Student: The target is an internalin from Flavobacteriaceae, with this sequence: MVIDYPLYFTPNSDGYNDTWNIYSIDTQPDAIIYIFDRYGRLLKQLNPKGKGWDGTYNGNLMPTNDYWFTVEYREPKTNERKIMKAHFTLKR

The starting design is a nanobody, numbered sequentially along its chain: QLQLVESGGGLVQAGGSMRLSCAASRNIANYFMGWHRQAPGKQRELVAKIYYDATVYADSVKGRFTISRDNTKNTVYLQMNSLKVEDTAVYYCAADSIFTDDYYWGQGTQVTVSS

A model of the two together, with the target as the first chain:
């Protein structure tokens, strides 16, 4: 299984790219998705079937920067647990 | 390089309790810390993991086991209550870096639950 995701999003409330989630992750309802800032602070756990991350933490807008995520999932062919780690950009 | 040393394993009767400890050789702030176990003839499986307040438990241990960490001692604990014979396994501490592919294992500690 290839994990595909947006390289950036623009949470400016214009109705476009206002949230970030992994593409088609709703087919993996048991996936565990965490988002971190560049210092390792855990910002959000995403629901695979949810709307994604809106770029806020404790009610505050997170700044334009790179953010990291981890996704833990089961490979469909082998049922092997796998973890992928990558980053994306929040642009304001 | 991160070194992990487990302790606290041993023999315990079913229904009993035991606490495992995992001491890390350096700061663990940016690692998911976890416990895995491997019973004879079975694959190694996740038992629990923790990153700050975020915890994950295997369904088979929910409500019986509690993972915790002491940030001042770079130590992770697994409190195991209401132990069952099925919990008999070698328990391994693991550290999974959130930023890199670095993954570290301890040497394991044996837990044997007798009926």
């Amino acid at each position: 299984m290839v994990i595909d995701y947006p390289l950036y999003f623009t949470p400016n409330s214009d109705g476009y790219n206002d949230t970030w989630n992994i593409y088609s992750i709703d087919t993996q309802p048991d996936a565990i998705i965490y988002i971190f800032d560049r210092y390792g602070r855990l910002l959000k756990q995403l629901n695979p079937k949810g709307k994604g991350w809106d770029g806020t933490y404790n009610g505050n807008l997170m700044p334009t920067n790179d953010y990291w995520f981890t996704v833990e999932y089961r490979e469909p062919k082998t049922n092997e647990r796998k973890i992928m780690k990558a980053h994306f950009t929040l642009k304001r | 390089q991160l070194q992990l040393v487990e302790s606290g394993g041993g023999l315990v009767q079913a229904g009993g309790s035991m606490r495992l400890s995992c001491a890390a050789s350096r700061n663990i702030a940016n690692y998911f810390m976890g416990w895995h176990r491997q019973a004879p003839g079975k694959q190694r499986e996740l038992v629990a993991k923790i990153y700050y307040d975020a915890t994950v438990y295997a369904d088979s241990v929910k409500g019986r086991f509690t993972i915790s960490r002491d940030n001042t001692k770079n130590t992770v604990y697994l409190q195991m209550n209401s132990l069952k014979v099925e919990d008999t396994a070698v328990y391994y501490c693991a550290a999974d870096s959130i930023f890199t592919d670095d993954y570290y294992w301890g040497q394991g500690t044996q837990v044997t639950v007798s009926s």

How does it sit on the target?

Tutor: Every structure and outcome here is computed, not measured. In the binder's CDR1, F32 lies against target Y34 and F36. In CDR2, Y51 rests on target F36 and L42 and hydrogen-bonds to the backbone of G40. Binder A54 and V56 touch target Y34 and I32 respectively, while binder K49 forms a salt bridge with target E72.

In CDR3, I98 covers target F36 and G40, and binder F99 lies across target R38, Y39, G40 and W68. Target K85 makes a salt bridge with binder D96 and hydrogen bonds with the binder's backbone at S97 and T100.

Student: If the binder mutation Y52Q were made, would binding suffer?

Tutor: No, predicted binding would improve greatly. Y52 in CDR2 has no steady contact, whereas glutamine hydrogen-bonds to the backbone of target G40 and L42 and leans on R41. Its amide can both donate and accept hydrogen bonds, which probably suits this loop's backbone. This design becomes the running best.

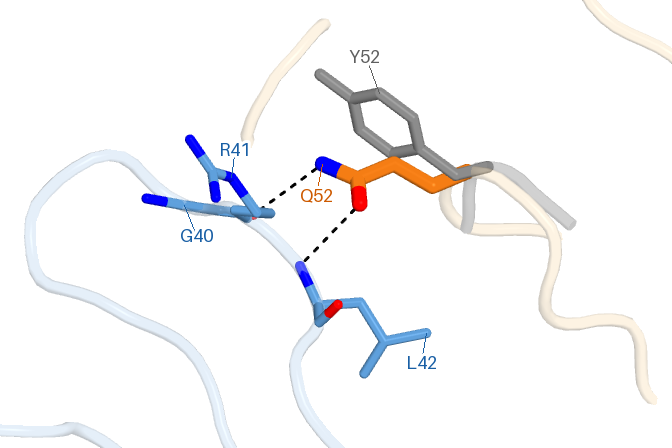
Y52Q beside target G40, R41 and L42, with the old side chain gray, the new one orange and target residues blue. Dashes in these pictures mark polar contacts in a single prediction; the text goes by what most predictions agree on, which may be fewer bonds.

Student: Does D96N give the target a stronger partner than the running best?

Tutor: No, a weaker one is predicted. Asparagine still hydrogen-bonds to target K85, but the salt bridge is gone. The two side chains are similar in shape, so the negative charge appears to matter. D96 stays.

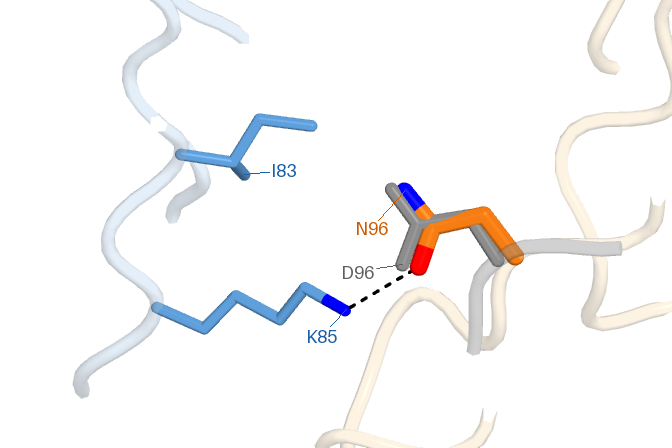
D96N with target I83 and K85.

Student: F99L: keep or toss, binding-wise?

Tutor: Toss; modelled binding worsens sharply. In the running best, F99 spans target R38, G40 and W68, while leucine reaches only W68. The smaller side chain is still hydrophobic, but seems unable to bridge loop and strand as the ring does.

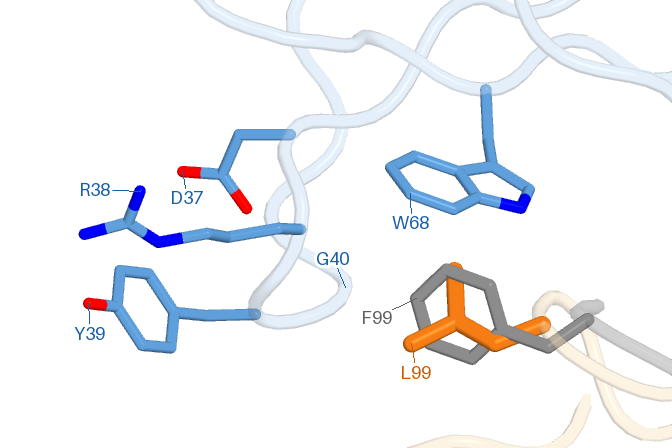
F99L near target R38, Y39, G40 and W68.

Student: Suppose someone swaps in D101E. Is that an upgrade for binding?

Tutor: No, the prediction is more of a wash. At this CDR3 position, both acids only graze target K85, so the extra length adds no real contact. The mutation is not carried forward.

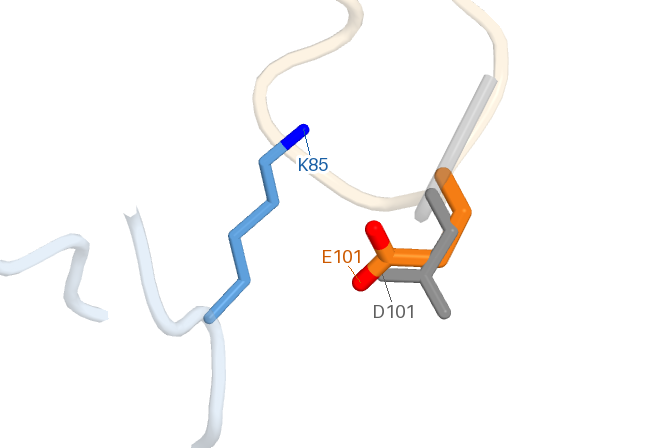
D101E beside target K85.

Student: Tell me plainly whether S97F with F99R helps or harms binding.

Tutor: It harms predicted binding, so both are dropped. Binder position 97 keeps its hydrogen bond to target K85, made through its own backbone. Arginine at 99 still touches target W68, but trades the ring's packing against R38 and G40 for a hydrogen bond to the R38 backbone. That trade may be the cost, though neither mutation is tested alone.

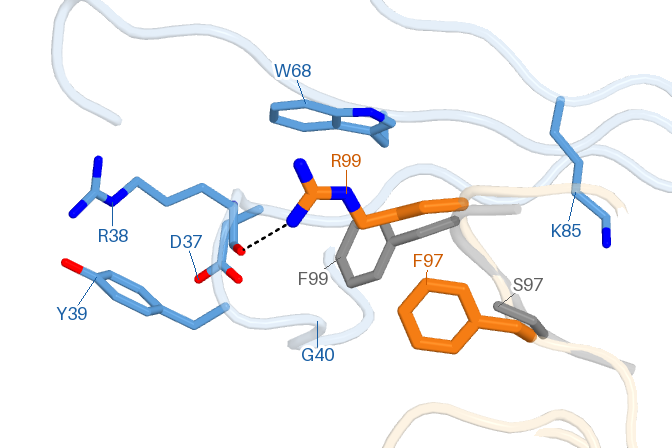
S97F and F99R with target R38, G40, W68 and K85.

Student: After N30H and S97D, does the binder bind more or less avidly?

Tutor: Less avidly, the prediction suggests. N30 in CDR1 only brushes target Y39 and G40, and histidine gains a hydrogen bond to the Y39 backbone. Binder D97 preserves the backbone bond to target K85, but elsewhere binder F99 loses contact with target R38. That loss may outweigh the gain, although it cannot be pinned on either mutation. Neither is kept.

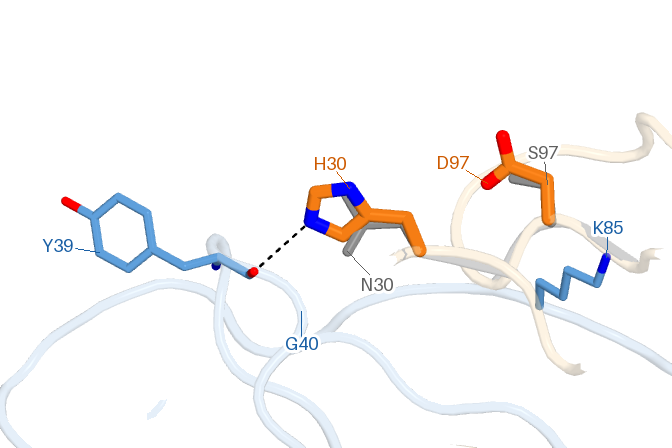
N30H and S97D with target Y39, G40 and K85.

Student: Would binding suffer if Q52D were made?

Tutor: Yes, it is expected to. Glutamine's bonds to the backbone of target G40 and L42 dwindle to faint contact, and its packing on R41 disappears. Aspartate is shorter and cannot donate a side-chain hydrogen bond, which likely explains this. A new contact between binder L46 and target R81 does not compensate, so Q52 stays.

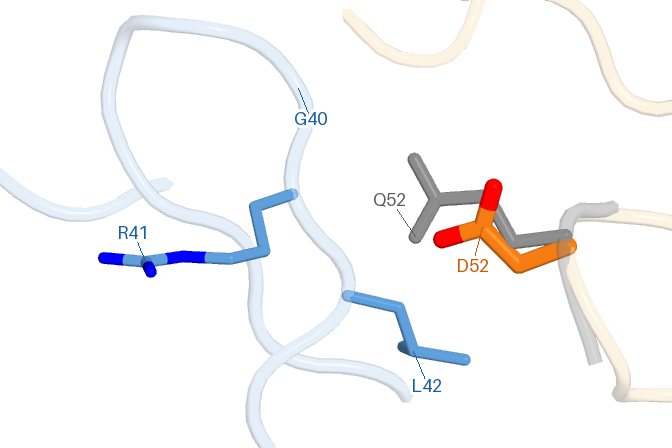
Q52D beside target G40, R41 and L42.

Student: Does I98N make a stronger partner than the running best?

Tutor: No, a far weaker one by prediction. Isoleucine sits against target F36 and G40, and a polar amide is plausibly a poor substitute beside that aromatic ring. The variant cannot be placed reliably on the target, so its own contacts are unknown. I98 stays.

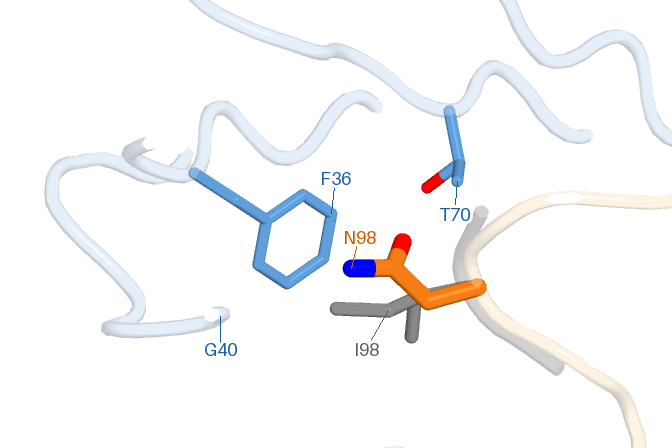
I98N laid onto the earlier design's pose, with target F36, G40 and T70.

Student: Q52D together with T100S: keep or toss?

Tutor: Toss; computed binding worsens. Binder D52 again loses the bonds to the target loop and only skims L42. Serine at 100 retains threonine's backbone bond to target K85. Q52D is unfavorable alone, so it could account for the decline, and T100S does not rescue it.

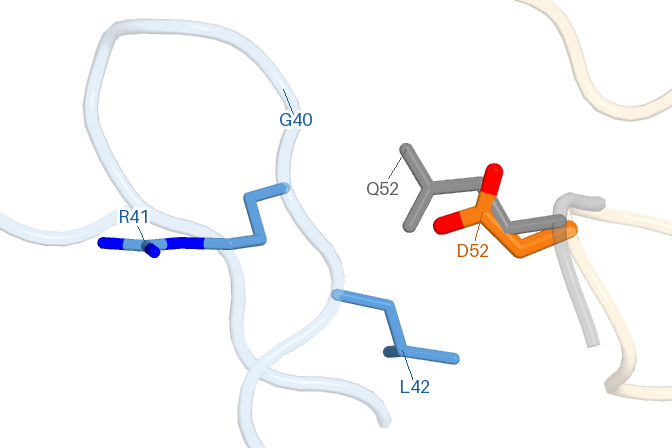
Q52D with target G40, R41 and L42.

Student: Suppose D101N goes in. Is that an upgrade?

Tutor: No, predicted binding is about level, and the running best stands. Asparagine makes the same glancing contact with target K85 as aspartate. Charge seems dispensable here, unlike at binder position 96, where the same substitution removes a salt bridge.

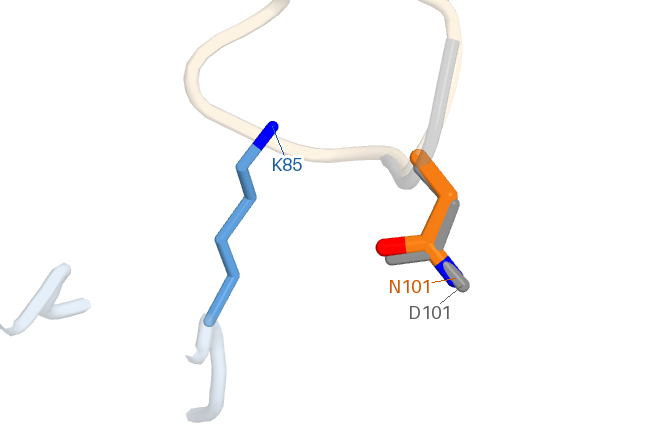
D101N beside target K85.

Student: Plainly, does Y51Q help or harm binding?

Tutor: It harms it severely in the prediction, leaving no trustworthy arrangement of the complex. Tyrosine both packs against target F36 and L42 and bonds to the G40 backbone. Glutamine can form hydrogen bonds, but presumably cannot replace the ring's broad surface. Y51 stays.

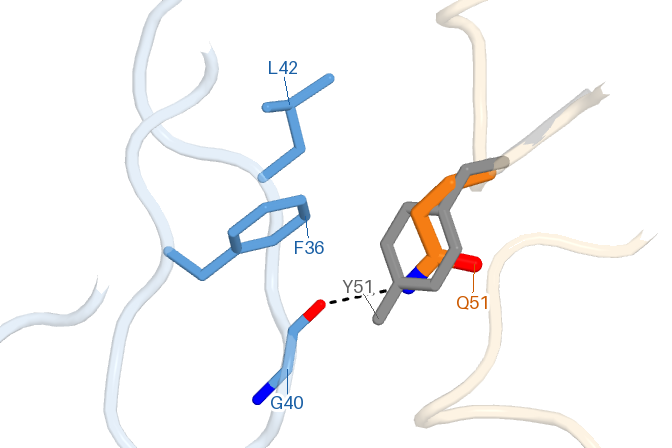
Y51Q with target F36, G40 and L42.

Student: After D101Y, does the binder hold on more or less avidly?

Tutor: More avidly, as modelled. Where aspartate hardly reaches target K85, tyrosine lies against M84 and K85 and hydrogen-bonds to the K85 backbone. Binder F99 also picks up target Y39. Since glutamate and asparagine change little, the large ring probably supplies packing along this strand that they lack. This is the new running best, carrying Y52Q and D101Y.

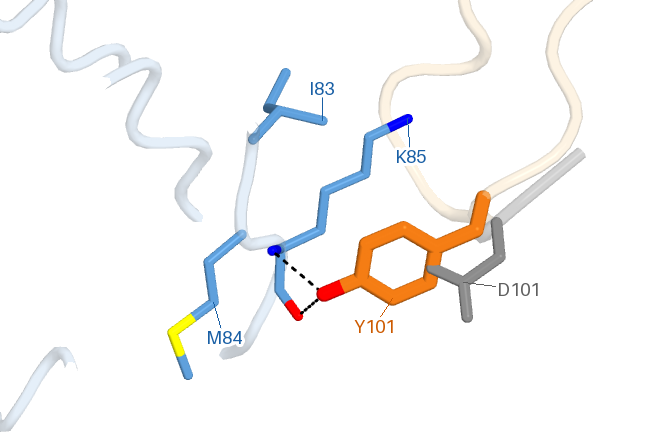
D101Y beside target I83, M84 and K85.

Student: If F32Y and Q52V were made together, would binding suffer?

Tutor: Yes, predicted binding would suffer badly, and no dependable pose emerges. Valine has no amide to reproduce glutamine's bonds to target G40 and L42, while tyrosine adds a hydroxyl to a ring resting on target Y34. Either could be responsible, and both are dropped.

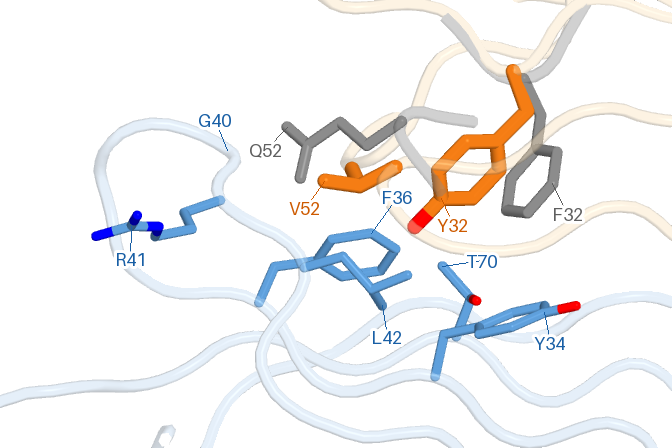
F32Y and Q52V laid onto the earlier design's pose, with target Y34, F36, G40, R41 and L42.

Student: Does Y101G give the target a stronger partner?

Tutor: No, a weaker one is expected. Glycine gives up the packing on target M84 and K85 and the bond to the K85 backbone, leaving only a faint touch. Binder V56 gains contact with target I32, apparently too little to compensate. This supports a role for the tyrosine side chain, and Y101 stays.

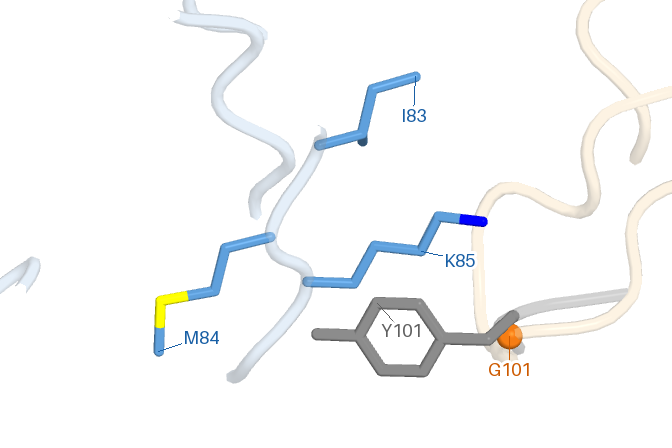
Y101G beside target I83, M84 and K85.

Student: D53W with S97Q: keep or toss?

Tutor: Keep; predicted binding improves. D53 in CDR2 scarcely meets target L42, whereas tryptophan bonds to its backbone and spreads over L42, K44 and Q45. Binder Q52 also gains packing on target L42, and binder Q97 keeps the backbone bond to target K85. The broad indole seems suited to leucine and the carbon stems of lysine and glutamine, but no design separates the two mutations. Both join the running best.

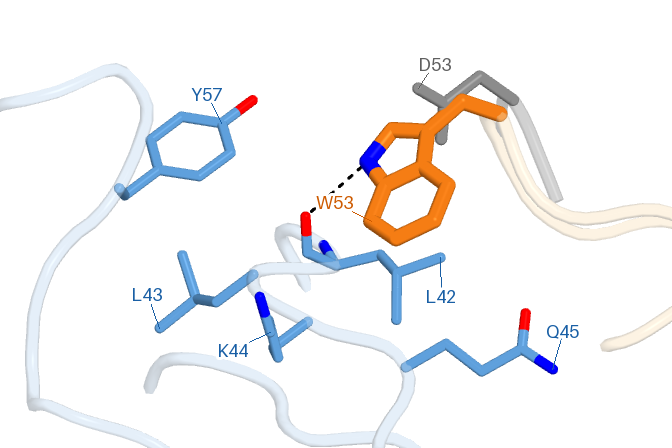
D53W near target L42, K44 and Q45.

Student: Suppose someone swaps in A54Y. Would that be an upgrade?

Tutor: No, a large predicted downgrade, so A54 stays. Alanine touches target Y34, and tyrosine extends to target L42 and Q45 too. However, binder Q52 loses its packing on target L42, and binder W53 loses target K44 and Q45. The added bulk seems to displace its neighbors from more useful contacts.

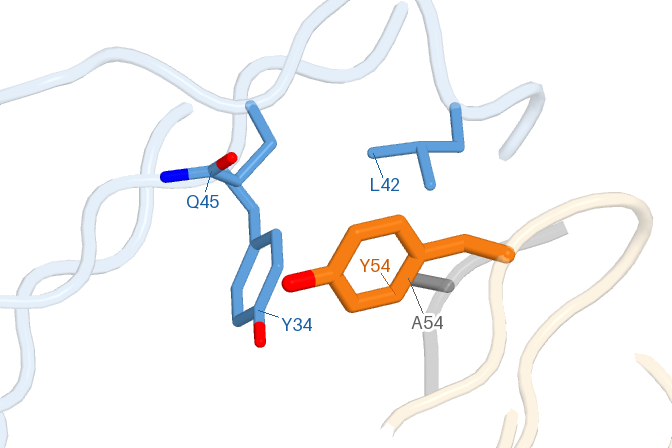
A54Y with target Y34, L42 and Q45.

Student: Which design is best overall?

Tutor: The one with Y52Q, D53W, S97Q and D101Y. It is predicted to bind far better than the start, with a confidently modelled interface in which binder Y101 also reaches target I83.

Its sequence is: QLQLVESGGGLVQAGGSMRLSCAASRNIANYFMGWHRQAPGKQRELVAKIYQWATVYADSVKGRFTISRDNTKNTVYLQMNSLKVEDTAVYYCAADQIFTYDYYWGQGTQVTVSS

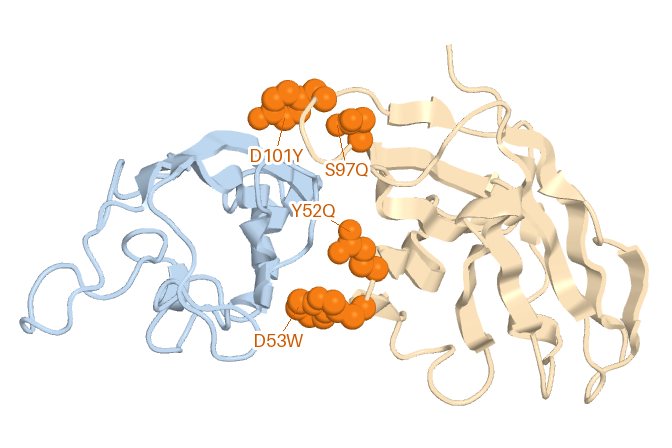
The whole final complex, with the target pale blue, the binder pale orange and side chains that differ from the start as orange spheres.

Student: What does this target want from a binder?

Tutor: The predictions favor hydrophobic cover over target F36, W68 and the loop from R38 to L42, supplied by binder Y51, I98 and F99. They favor hydrogen bonds to that loop's backbone, especially from glutamine at binder position 52. Around target K85, they prefer a negative charge at binder position 96 and tyrosine at 101, while 97 and 100 bond through their backbones.

Tryptophan at binder position 53 looks useful, though it is only seen alongside Q97. Binder F32 and a small A54 rest on target Y34, and binder K49 pairs with target E72, a contact no mutation tests.

In the binder, the predictions argue against replacing Y51 or I98 with a polar amide, removing the ring at 99 or 101, neutralizing D96, putting aspartate at 52, or crowding position 54 with a bulky ring.